Target, a ferredoxin from Desulfonatronum: MTNTKQSTNKADLELDLEHCSGCQACLEMCPEVFGWDDNLDKPVLKESSGPRDQVLQVAAFCPMDCIRVAGWKRDW

Starting antibody Fv, heavy and light variable domains: VH: EVQLVESGGGLVQPGGSLRLSCAASGFTFERDQIHWVRQAPGKGLEWVASITDDLDYTSYADSVKGRFTISADTSKNTAYLQMNSLRAEDTAVYYCARMSRIEDSSGNYVRPIDYWGQGTLVTVSS VL: DIQMTQSPSSLSASVGDRVTITCRASQSISYMLAWYQQKPGKAPKLLIYSFSTLQSGVPSRFSGSRSGTDFTLTISSLQPEDFATYYCQQTLGLPLTFGQGTKVEIK

Computed backbone of the complex, before any changes:
Amino acid sequence: MTNTKQSTNKADLELDLEHCSGCQACLEMCPEVFGWDDNLDKPVLKESSGPRDQVLQVAAFCPMDCIRVAGWKRDW
Amino acid sequence: EVQLVESGGGLVQPGGSLRLSCAASGFTFERDQIHWVRQAPGKGLEWVASITDDLDYTSYADSVKGRFTISADTSKNTAYLQMNSLRAEDTAVYYCARMSRIEDSSGNYVRPIDYWGQGTLVTVSS
Amino acid sequence: DIQMTQSPSSLSASVGDRVTITCRASQSISYMLAWYQQKPGKAPKLLIYSFSTLQSGVPSRFSGSRSGTDFTLTISSLQPEDFATYYCQQTLGLPLTFGQGTKVEIK
């Protein structure tokens, strides 16, 4: 079930952490893509892409807009 | 002044359809999220669907997937909930709700629901 | 999905009482908890966000606190206008999830 959807709906992402608040929402919602750097109190990417729906949700809910997703309609 | 005004509720038979509207004023759909949240008579709040206009991202509660469709028309500053194959358990007041990014007293940000519409009643009954 | 377990489901109190409502998240939600007040026949209204920040216009008798995944709404001296149903909600992500609600009734 999950494998087929993942293979057809991946999105590339980057982090822009200048204003990251350290809220950890991205890590809690998508631990397959996001890890945590305890020294910086900021997220790191485990992967440069992830399932599109999950990545877009995390980006939409990032309070500091730190997650950039390739192919977003209005930003591209 | 931010306002959300729902319309389109009414009485419908099981299997029927309704389209709810949420007319927004005082803001435009930009980085704000619109959610539909419903409340069955005498019950609590249940999330139904979400759309983020600038992200073109939609999501649905399991109980309504395949039956409900959320959309928005930016030229009319209006969000919609198309409800098909309605069931008795869909009977509720449907609220349109805005989530927007708000700064707290510590300088952190969060996205609560900061404005709710008045709600529109949907009754599904034979 | 993040479950929000709210207690009590209802309580009776007198004007002037201190009222405490609790909400527990099934996983870490950091500081990302909101409280809403709903009066009969009305839409919910935001009271508190980031677990402890009062929304503009909310009286100072309302306060919120956190211990780990346990969150508390306190009304220090209950007023007649505070008889309502209160909901917590995690603001971390989708699906949005709410506590079951706490109805505060006049004794």
């Amino acid at each position: 079930m999950t494998n087929t959807k993942q293979s057809t709906n991946k999105a590339d992402l980057e982090l822009d952490l200048e204003h990251c608040s350290g809220c950890q929402a991205c890590l809690e919602m998508c631990p397959e893509v996001f890890g945590w750097d305890d020294n910086l109190d900021k997220p790191v990417l485990k992967e440069s892409s992830g399932p599109r729906d999950q990545v877009l949700q995390v980006a939409a809910f990032c309070p500091m807009d730190c997650i950039r997703v390739a192919g977003w309609k209005r930003d591209w | 002044e931010v306002q959300l005004v729902e319309s389109g509720g009414g009485l419908v038979q099981p299997g029927g359809s309704l389209r709810l509207s949420c007319a927004a004023s005082g803001f435009t759909f930009e980085r704000d999220q619109i959610h539909w949240v419903r409340q069955a008579p005498g019950k609590g709040l249940e999330w139904v669907a979400s759309i983020t206009d600038d992200l073109d991202y939609t999501s649905y509660a399991d109980s309504v997937k395949g039956r409900f469709t959320i959309s928005a028309d930016t030229s009319k500053n209006t969000a919609y909930l198309q409800m098909n194959s309605l069931r008795a358990e869909d009977t509720a007041v449907y609220y349109c709700a805005r989530m927007s990014r708000i700064e707290d007293s510590s300088g952190n940000y969060v996205r609560p629901i900061d404005y709710w519409g008045q709600g529109t009643l949907v009754t599904v009954s034979s | 999905d993040i479950q929000m377990t709210q207690s009590p489901s209802s309580l009776s109190a007198s004007v002037g009482d201190r009222v405490t409502i609790t909400c527990r998240a099934s996983q870490s939600i950091s500081y990302m908890l909101a409280w809403y007040q709903q009066k009969p026949g009305k839409a919910p209204k935001l009271l508190i966000y980031s677990f402890s920040t009062l929304q503009s216009g909310v009286p100072s008798r309302f306060s919120g606190s956190r211990s780990g995944t346990d969150f508390t709404l306190t009304i220090s001296s209950l007023q007649p206008e505070d008889f309502a149903t209160y909901y917590c909600q995690q603001t971390l992500g989708l699906p949005l999830t709410f506590g079951q609600g706490t109805k505060v009734e006049i004794k």

The starting antibody covers a target helix carrying Gln57, Ala60 and Phe61, the following loop from Cys62 to Asp65, and a neighbouring patch from Ser21 to Met29. Numbering is sequential along each chain and follows no antibody scheme. Antibody residues are marked heavy or light, and unmarked residues belong to the target. Every structure and binding outcome here comes from computation, and none from measurement.

## Candidate 1

The replacements are heavy methionine 99 to leucine, heavy valine 110 to threonine, light tyrosine 31 to phenylalanine and light leucine 94 to phenylalanine. Heavy Met99 and light Leu94 rest against Phe61, the latter also against Gln57. Heavy Val110 grazes Pro63, and light Tyr31 hydrogen bonds to Ser21.

Predicted affinity falls sharply relative to the starting baseline. No reliable pose emerges. Losing the tyrosine hydroxyl may contribute, but the causes cannot be separated.

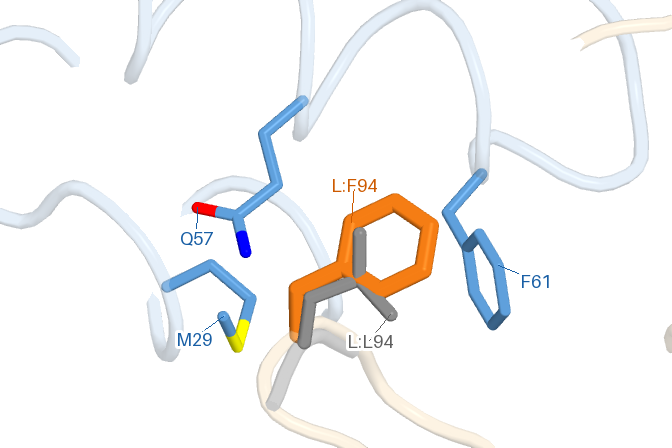
Light leucine 94 to phenylalanine near Met29, Gln57 and Phe61, with the old side chain gray, the new one orange and target residues blue. Each close-up shows one of several predicted models, with close polar atoms joined by dashes; some don't hold up in repeat predictions, and the text doesn't count them.

## Candidate 2

Heavy aspartate 54 to serine and light serine 28 to threonine alter residues that only brush Arg74 and Glu28, respectively. Light leucine 96 to aspartate alters a contact with Phe61.

What follows is a large predicted impairment of binding. The complex cannot be placed with confidence, possibly because a carboxylate is costly to bury beside an aromatic ring.

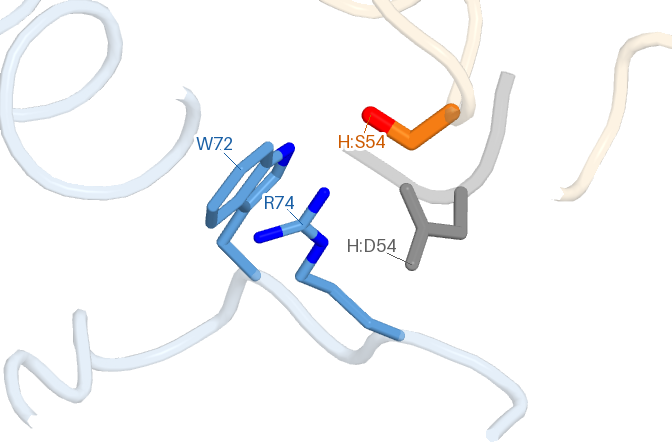
Heavy aspartate 54 to serine, with target Trp72 and Arg74.

## Candidate 3

This candidate combines heavy threonine 52 to valine, heavy tyrosine 57 to phenylalanine and heavy asparagine 108 to tyrosine. Heavy Tyr57 lies along Asp53, Leu56 and Gln57, while heavy Thr52 and Asn108 just reach Ala60 and Ser21, respectively.

The predicted effect on binding is an improvement, and this becomes the baseline. Heavy Val52 settles against Ala60, heavy Phe57 retains the helix contacts, and heavy Tyr108 meets Ser21 and Met64. Heavy Asp53 also gains a backbone hydrogen bond with Lys73. Fuller nonpolar packing plausibly explains the combined gain.

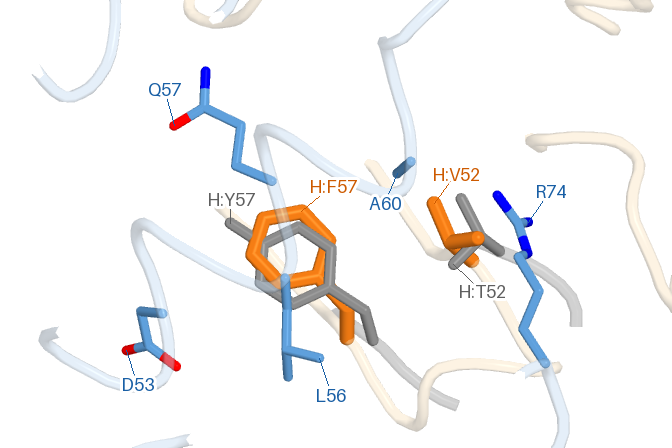
Heavy tyrosine 57 to phenylalanine and heavy threonine 52 to valine, with target Asp53, Leu56, Gln57 and Ala60.

## Candidate 4

The changes are heavy valine 52 to alanine, heavy tyrosine 109 to glutamate and light glycine 93 to leucine. Heavy Val52 contacts Ala60, heavy Tyr109 contacts Met64, and light Gly93 skims Met29, Gln57 and Phe61.

This variant seems, in the model, to bind far less strongly than the baseline. Its pose is uncertain. Glutamate would bring negative charge near Asp65, alanine offers less packing surface, and leucine may not fit the space of a glycine.

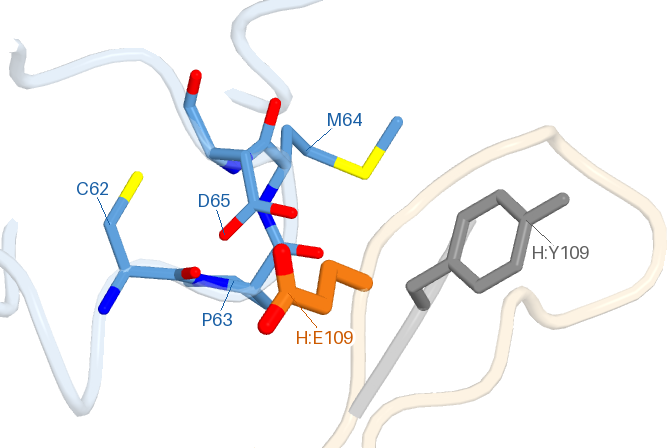
Heavy tyrosine 109 to glutamate, laid onto the earlier pose beside target Cys62 to Asp65.

## Candidate 5

Heavy aspartate 53 to asparagine and heavy arginine 101 to histidine alter salt bridges with Lys73 and Asp65, respectively. They accompany light tyrosine 31 to leucine, at the contact with Ser21 and Cys23, and light leucine 94 to tyrosine, beside Gln57 and Phe61.

Following these replacements, the antibody is expected to bind less tightly. Heavy Asn53 and light Leu31 disengage, and heavy His101 merely touches Pro63. Light Tyr94 preserves the packing but loses a backbone hydrogen bond with Gln57. The missing polar interactions probably account for the decline.

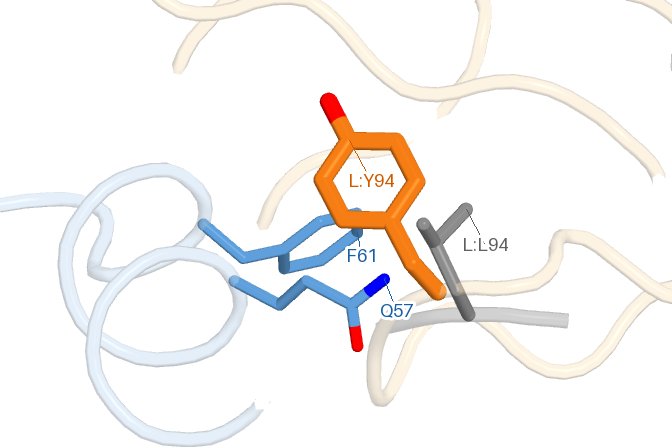
Light leucine 94 to tyrosine, with target Gln57 and Phe61.

## Candidate 6

Heavy tyrosine 109 to arginine is joined by light serine 28 to isoleucine, light leucine 92 to valine and light leucine 96 to phenylalanine. Heavy Tyr109 touches Met64, and light Ser28 grazes Glu28. Light Leu92 covers Ala25, Glu28 and Met29, and light Leu96 meets Phe61.

Here, predicted binding gets much worse. No dependable complex is obtained. Valine may fall short of its partners, phenylalanine may crowd Phe61, and heavy 109 again loses its ring.

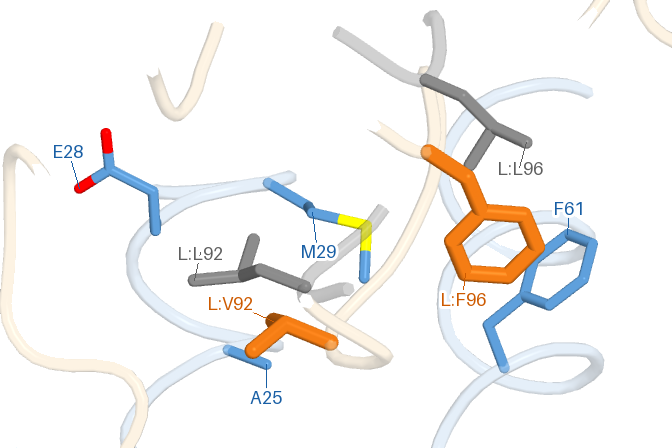
Light leucine 92 to valine and light leucine 96 to phenylalanine, with target Ala25, Glu28, Met29 and Phe61.

## Candidate 7

The replacements are heavy glutamine 33 to valine, heavy leucine 55 to tryptophan and heavy arginine 111 to alanine. Heavy Gln33 and Arg111 both hydrogen bond to the Ala60 backbone, and the arginine also engages Cys62 and Asp65. Heavy Leu55 nestles among Leu56, Ala59, Ala60, Trp72 and Arg74.

Computed affinity decreases relative to the baseline. Heavy Val33 scarcely reaches Ala60, heavy Trp55 holds only Trp72, and heavy Ala111 has no stable partner. The likely cost is lost backbone recognition and charge pairing, together with a poorer fit at heavy 55.

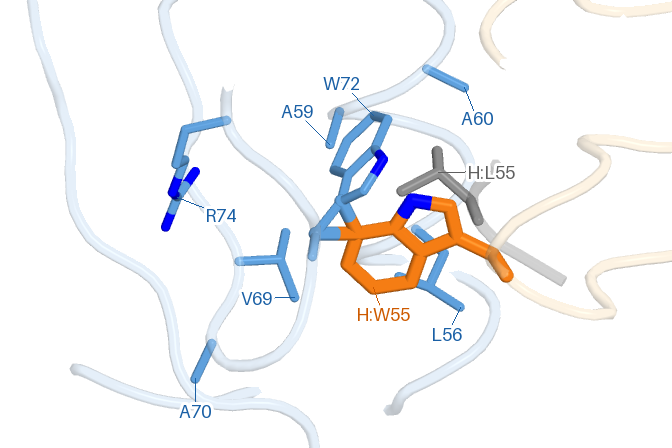
Heavy leucine 55 to tryptophan, with target Leu56, Ala59, Ala60, Trp72 and Arg74.

## Candidate 8

This candidate carries heavy arginine 101 to alanine, heavy tyrosine 108 to leucine, light serine 28 to arginine and light leucine 96 to lysine. Heavy Arg101 engages the Pro63 backbone and Asp65, and heavy Tyr108 touches Ser21 and Met64. Light Ser28 borders Glu28, and light Leu96 borders Phe61.

The modelled consequence is severely impaired binding. The pose is unresolved. As in candidate 2, a charge beside Phe61 is suspect, although removing the arginine could also matter.

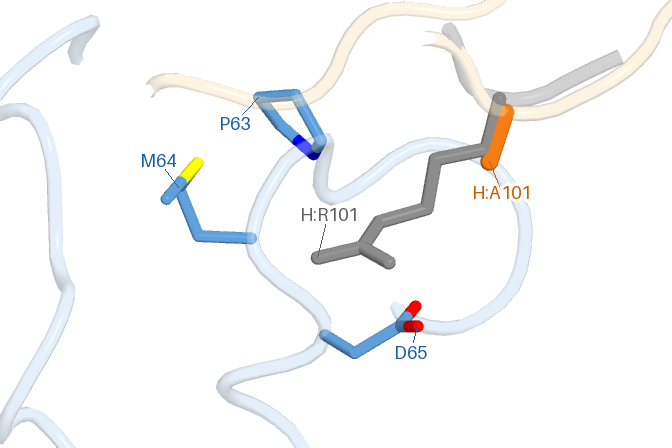
Heavy arginine 101 to alanine, laid onto the earlier pose beside target Pro63, Met64 and Asp65.

## Candidate 9

Heavy aspartate 54 to tyrosine changes a residue that shares a backbone hydrogen bond with Lys73 and a salt bridge with Arg74. Light methionine 32 to leucine falls beside Cys23 and Pro63, and light leucine 96 to isoleucine beside Phe61.

Judged against the baseline, the computed effect is an improvement, and all three replacements are carried forward. Heavy Tyr54 leans on Arg74, light Leu32 keeps the methionine's partners, and light Ile96 makes no consistent contact in this model. Heavy Arg31 loses its salt bridge with Asp65 but also moves clear of Arg74. Relief of that repulsion may help, though the contacts do not fully explain the gain.

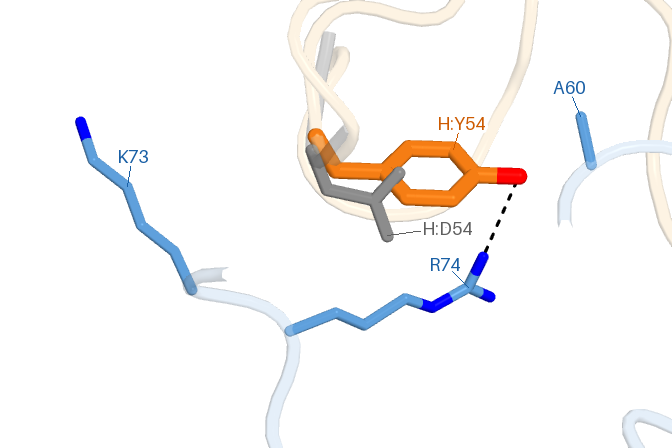
Heavy aspartate 54 to tyrosine, with target Ala60, Lys73 and Arg74.

## Candidate 10

The sole replacement is light tyrosine 31 to histidine. The tyrosine lies against Ser21 and hydrogen bonds to it.

It appears from the prediction that this variant binds much less strongly. Light His31 touches Cys23 instead, and heavy Arg111 loses its hydrogen bond to Ala60. The tyrosine's long-reaching hydroxyl probably helps position the antibody, consistent with the declines in candidates 1 and 5, which also lack it.

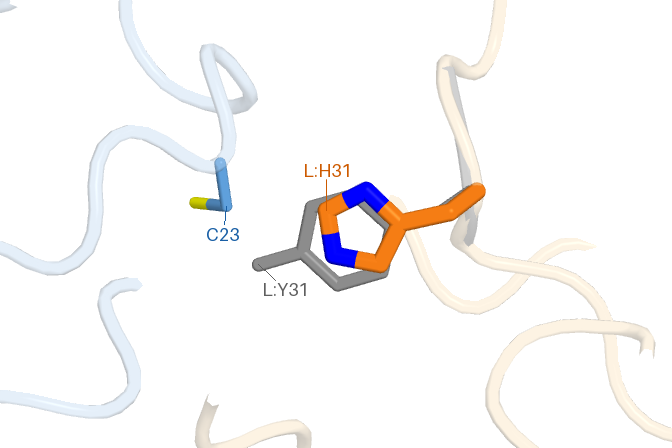
Light tyrosine 31 to histidine near target Cys23, with the old antibody laid onto the new pose.

## Candidate 11

The heavy chain receives aspartate 53 to leucine, methionine 99 to arginine, valine 110 to threonine and proline 112 to asparagine. In the current baseline, heavy Met99 and Val110 only brush Phe61 and Pro63, respectively, and the other two have no persistent target contact.

With these replacements, tighter binding is predicted, making this the baseline. Heavy Arg99 lies against Phe61 and hydrogen bonds to the backbones of Ala60 and Phe61. Heavy Thr110 meets Met64, while heavy Leu53 and Asn112 stay unengaged. Arginine suits the exposed carbonyls at a helix end and is a plausible contributor, though it is not tested alone.

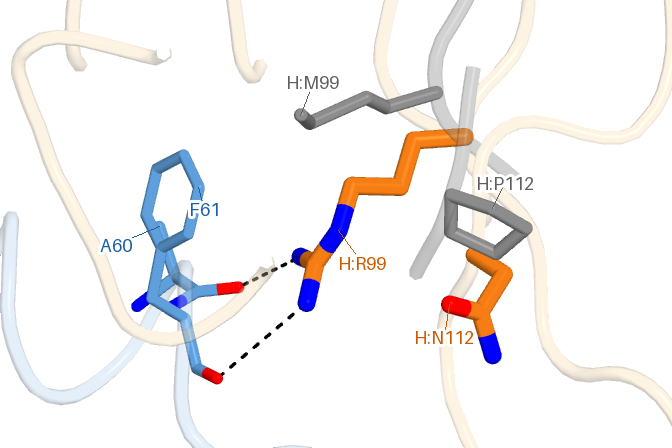
Heavy methionine 99 to arginine and heavy proline 112 to asparagine, with target Ala60 and Phe61.

## Candidate 12

Heavy serine 100 to glycine changes a CDR-H3 residue with no stable target contact.

For this replacement, modelled binding gets better, and the glycine joins the baseline. It makes no contact itself, but heavy Tyr108 gains packing and a backbone hydrogen bond with Met64, and heavy Tyr54 bonds to the Lys73 backbone. Heavy Arg101 gives up its salt bridge with Asp65. Glycine's conformational freedom may let the loop seat more favorably.

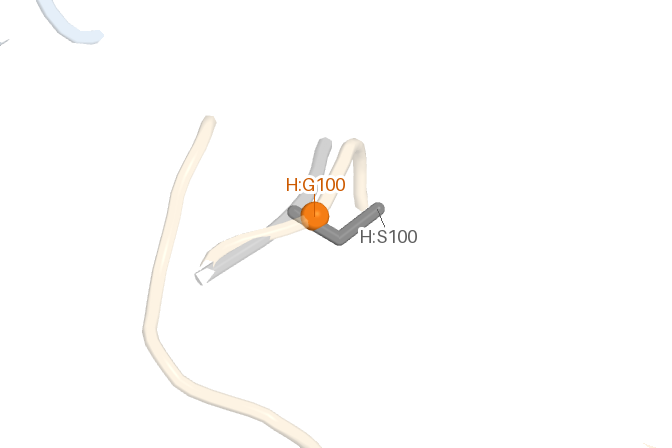
Heavy serine 100 to glycine, with no target residue near enough to be drawn.

## Candidate 13

The replacements are heavy tyrosine 54 to phenylalanine, heavy tyrosine 108 to tryptophan and light threonine 91 to lysine. Heavy Tyr54 engages Trp72, Lys73 and Trp76, heavy Tyr108 engages His19 and Met64, and light Thr91 grazes Phe61.

Predicted affinity drops far below the baseline. Both new rings keep most of their predecessors' contacts, and light Lys91 remains marginal. The backbone bond to Lys73 disappears, as does the hydrogen bond from heavy Tyr109 to Trp76. These losses seem modest for so large a decline, and lysine near Phe61 may add a burial cost.

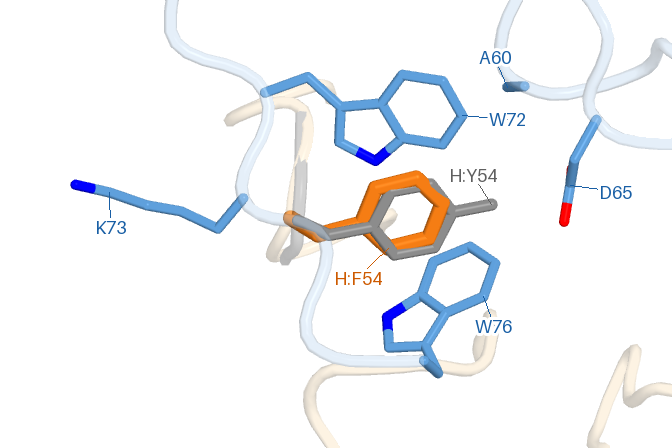
Heavy tyrosine 54 to phenylalanine, with target Trp72, Lys73 and Trp76.

## Candidate 14

Heavy phenylalanine 57 to glutamate alters the ring covering Leu56, Gln57 and Ala60.

The expected result is a major impairment of binding. No trustworthy pose remains. Since both tyrosine and phenylalanine are accommodated here, this helix face likely favors an aromatic surface over a charge, particularly with Asp53 nearby.

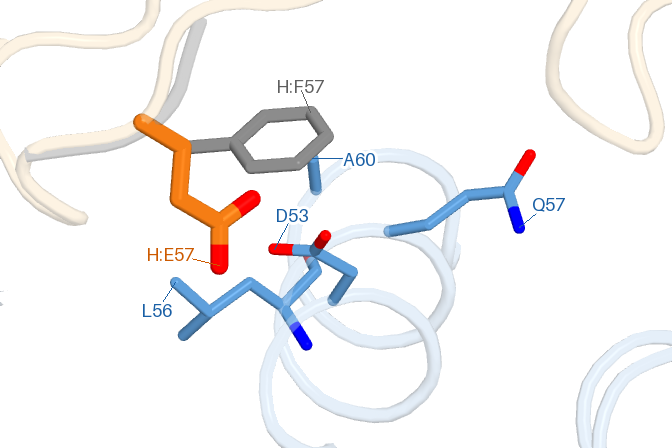
Heavy phenylalanine 57 to glutamate, laid onto the earlier pose beside target Asp53, Leu56, Gln57 and Ala60.

## Candidate 15

Heavy arginine 31 to tyrosine and heavy tyrosine 54 to phenylalanine both change neighbours of Trp76, the latter also touching Trp72 and Lys73. Light serine 30 to alanine and light leucine 32 to proline both change contacts with Cys23.

The predicted effect on binding is a large reduction. Heavy Tyr31 hardly reaches Trp76, heavy Phe54 retains only Lys73, and heavy Tyr109 also parts from Trp76. Light Ala30 disengages, while light Pro32 still meets Cys23. A loosened hold on the target's tail is a possible cause, and proline may strain CDR-L1.

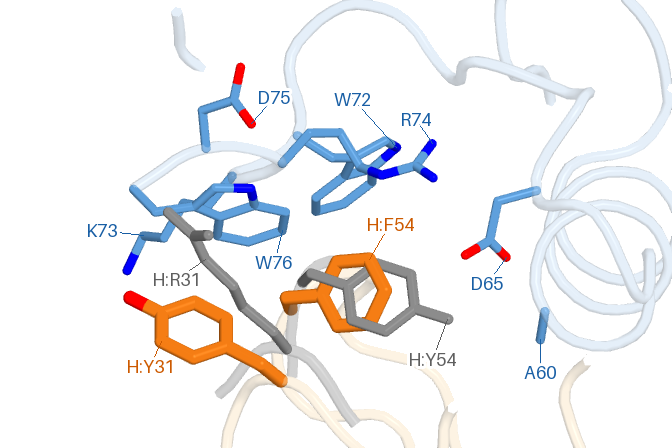
Heavy tyrosine 54 to phenylalanine and heavy arginine 31 to tyrosine, with target Trp72, Lys73 and Trp76.

## Candidate 16

Light serine 30 to glycine changes a residue that touches Cys23 and hydrogen bonds to its backbone.

This variant is modelled to bind about as strongly as the baseline, which is retained. Light Gly30 has no lasting contact, suggesting that the serine's hydrogen bond contributes little.

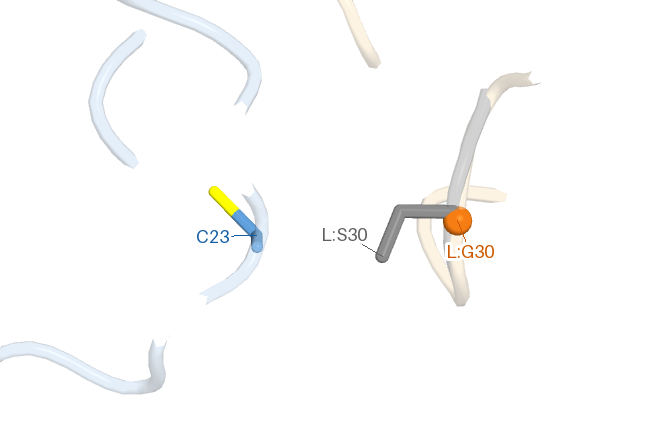
Light serine 30 to glycine, with target Cys23.

## Final design

The best design is candidate 12, which includes the replacements from candidates 3, 9 and 11. It has a confidently modelled interface and is predicted to bind far better than the starting antibody.

Final sequence: VH: EVQLVESGGGLVQPGGSLRLSCAASGFTFERDQIHWVRQAPGKGLEWVASIVLYLDFTSYADSVKGRFTISADTSKNTAYLQMNSLRAEDTAVYYCARRGRIEDSSGYYTRNIDYWGQGTLVTVSS VL: DIQMTQSPSSLSASVGDRVTITCRASQSISYLLAWYQQKPGKAPKLLIYSFSTLQSGVPSRFSGSRSGTDFTLTISSLQPEDFATYYCQQTLGLPITFGQGTKVEIK

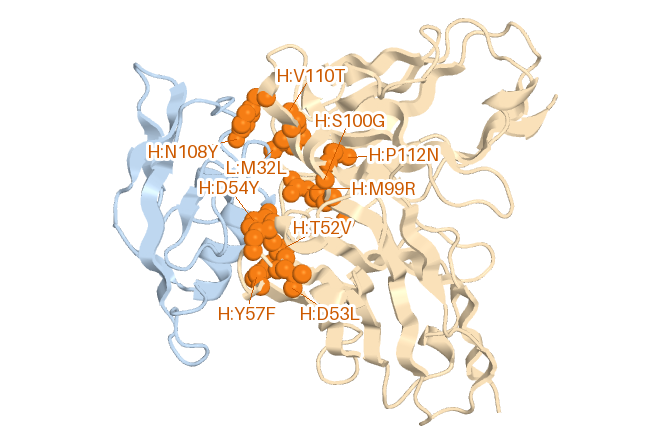
The final complex, with the target pale blue, the antibody pale orange and side chains that differ from the start as orange spheres.

The predictions favor nonpolar cover for the helix from Leu56 to Phe61: an aromatic ring at heavy 57 and aliphatic side chains at heavy 52, heavy 55, light 94 and light 96. Light Leu92 similarly covers Ala25 and Met29. At the helix end, they favor hydrogen-bond donors, heavy Gln33 and Arg99, with heavy Arg111 pairing with Asp65. Glycine at heavy 100 appears to help indirectly.

Tyrosines are favored around the rim, with light 31 at Ser21, heavy 108 at His19 and Met64, heavy 109 at Asp65 and Trp76, and heavy 54 at Trp72 and Trp76. Light 30 can do without its hydrogen bond.

The clearest changes to avoid, each tested alone, are glutamate at heavy 57 and histidine at light 31. Combined replacements argue more tentatively against charge at light 91 or 96, charged substitutes for heavy Tyr109, and removal of the heavy Tyr54 hydroxyl.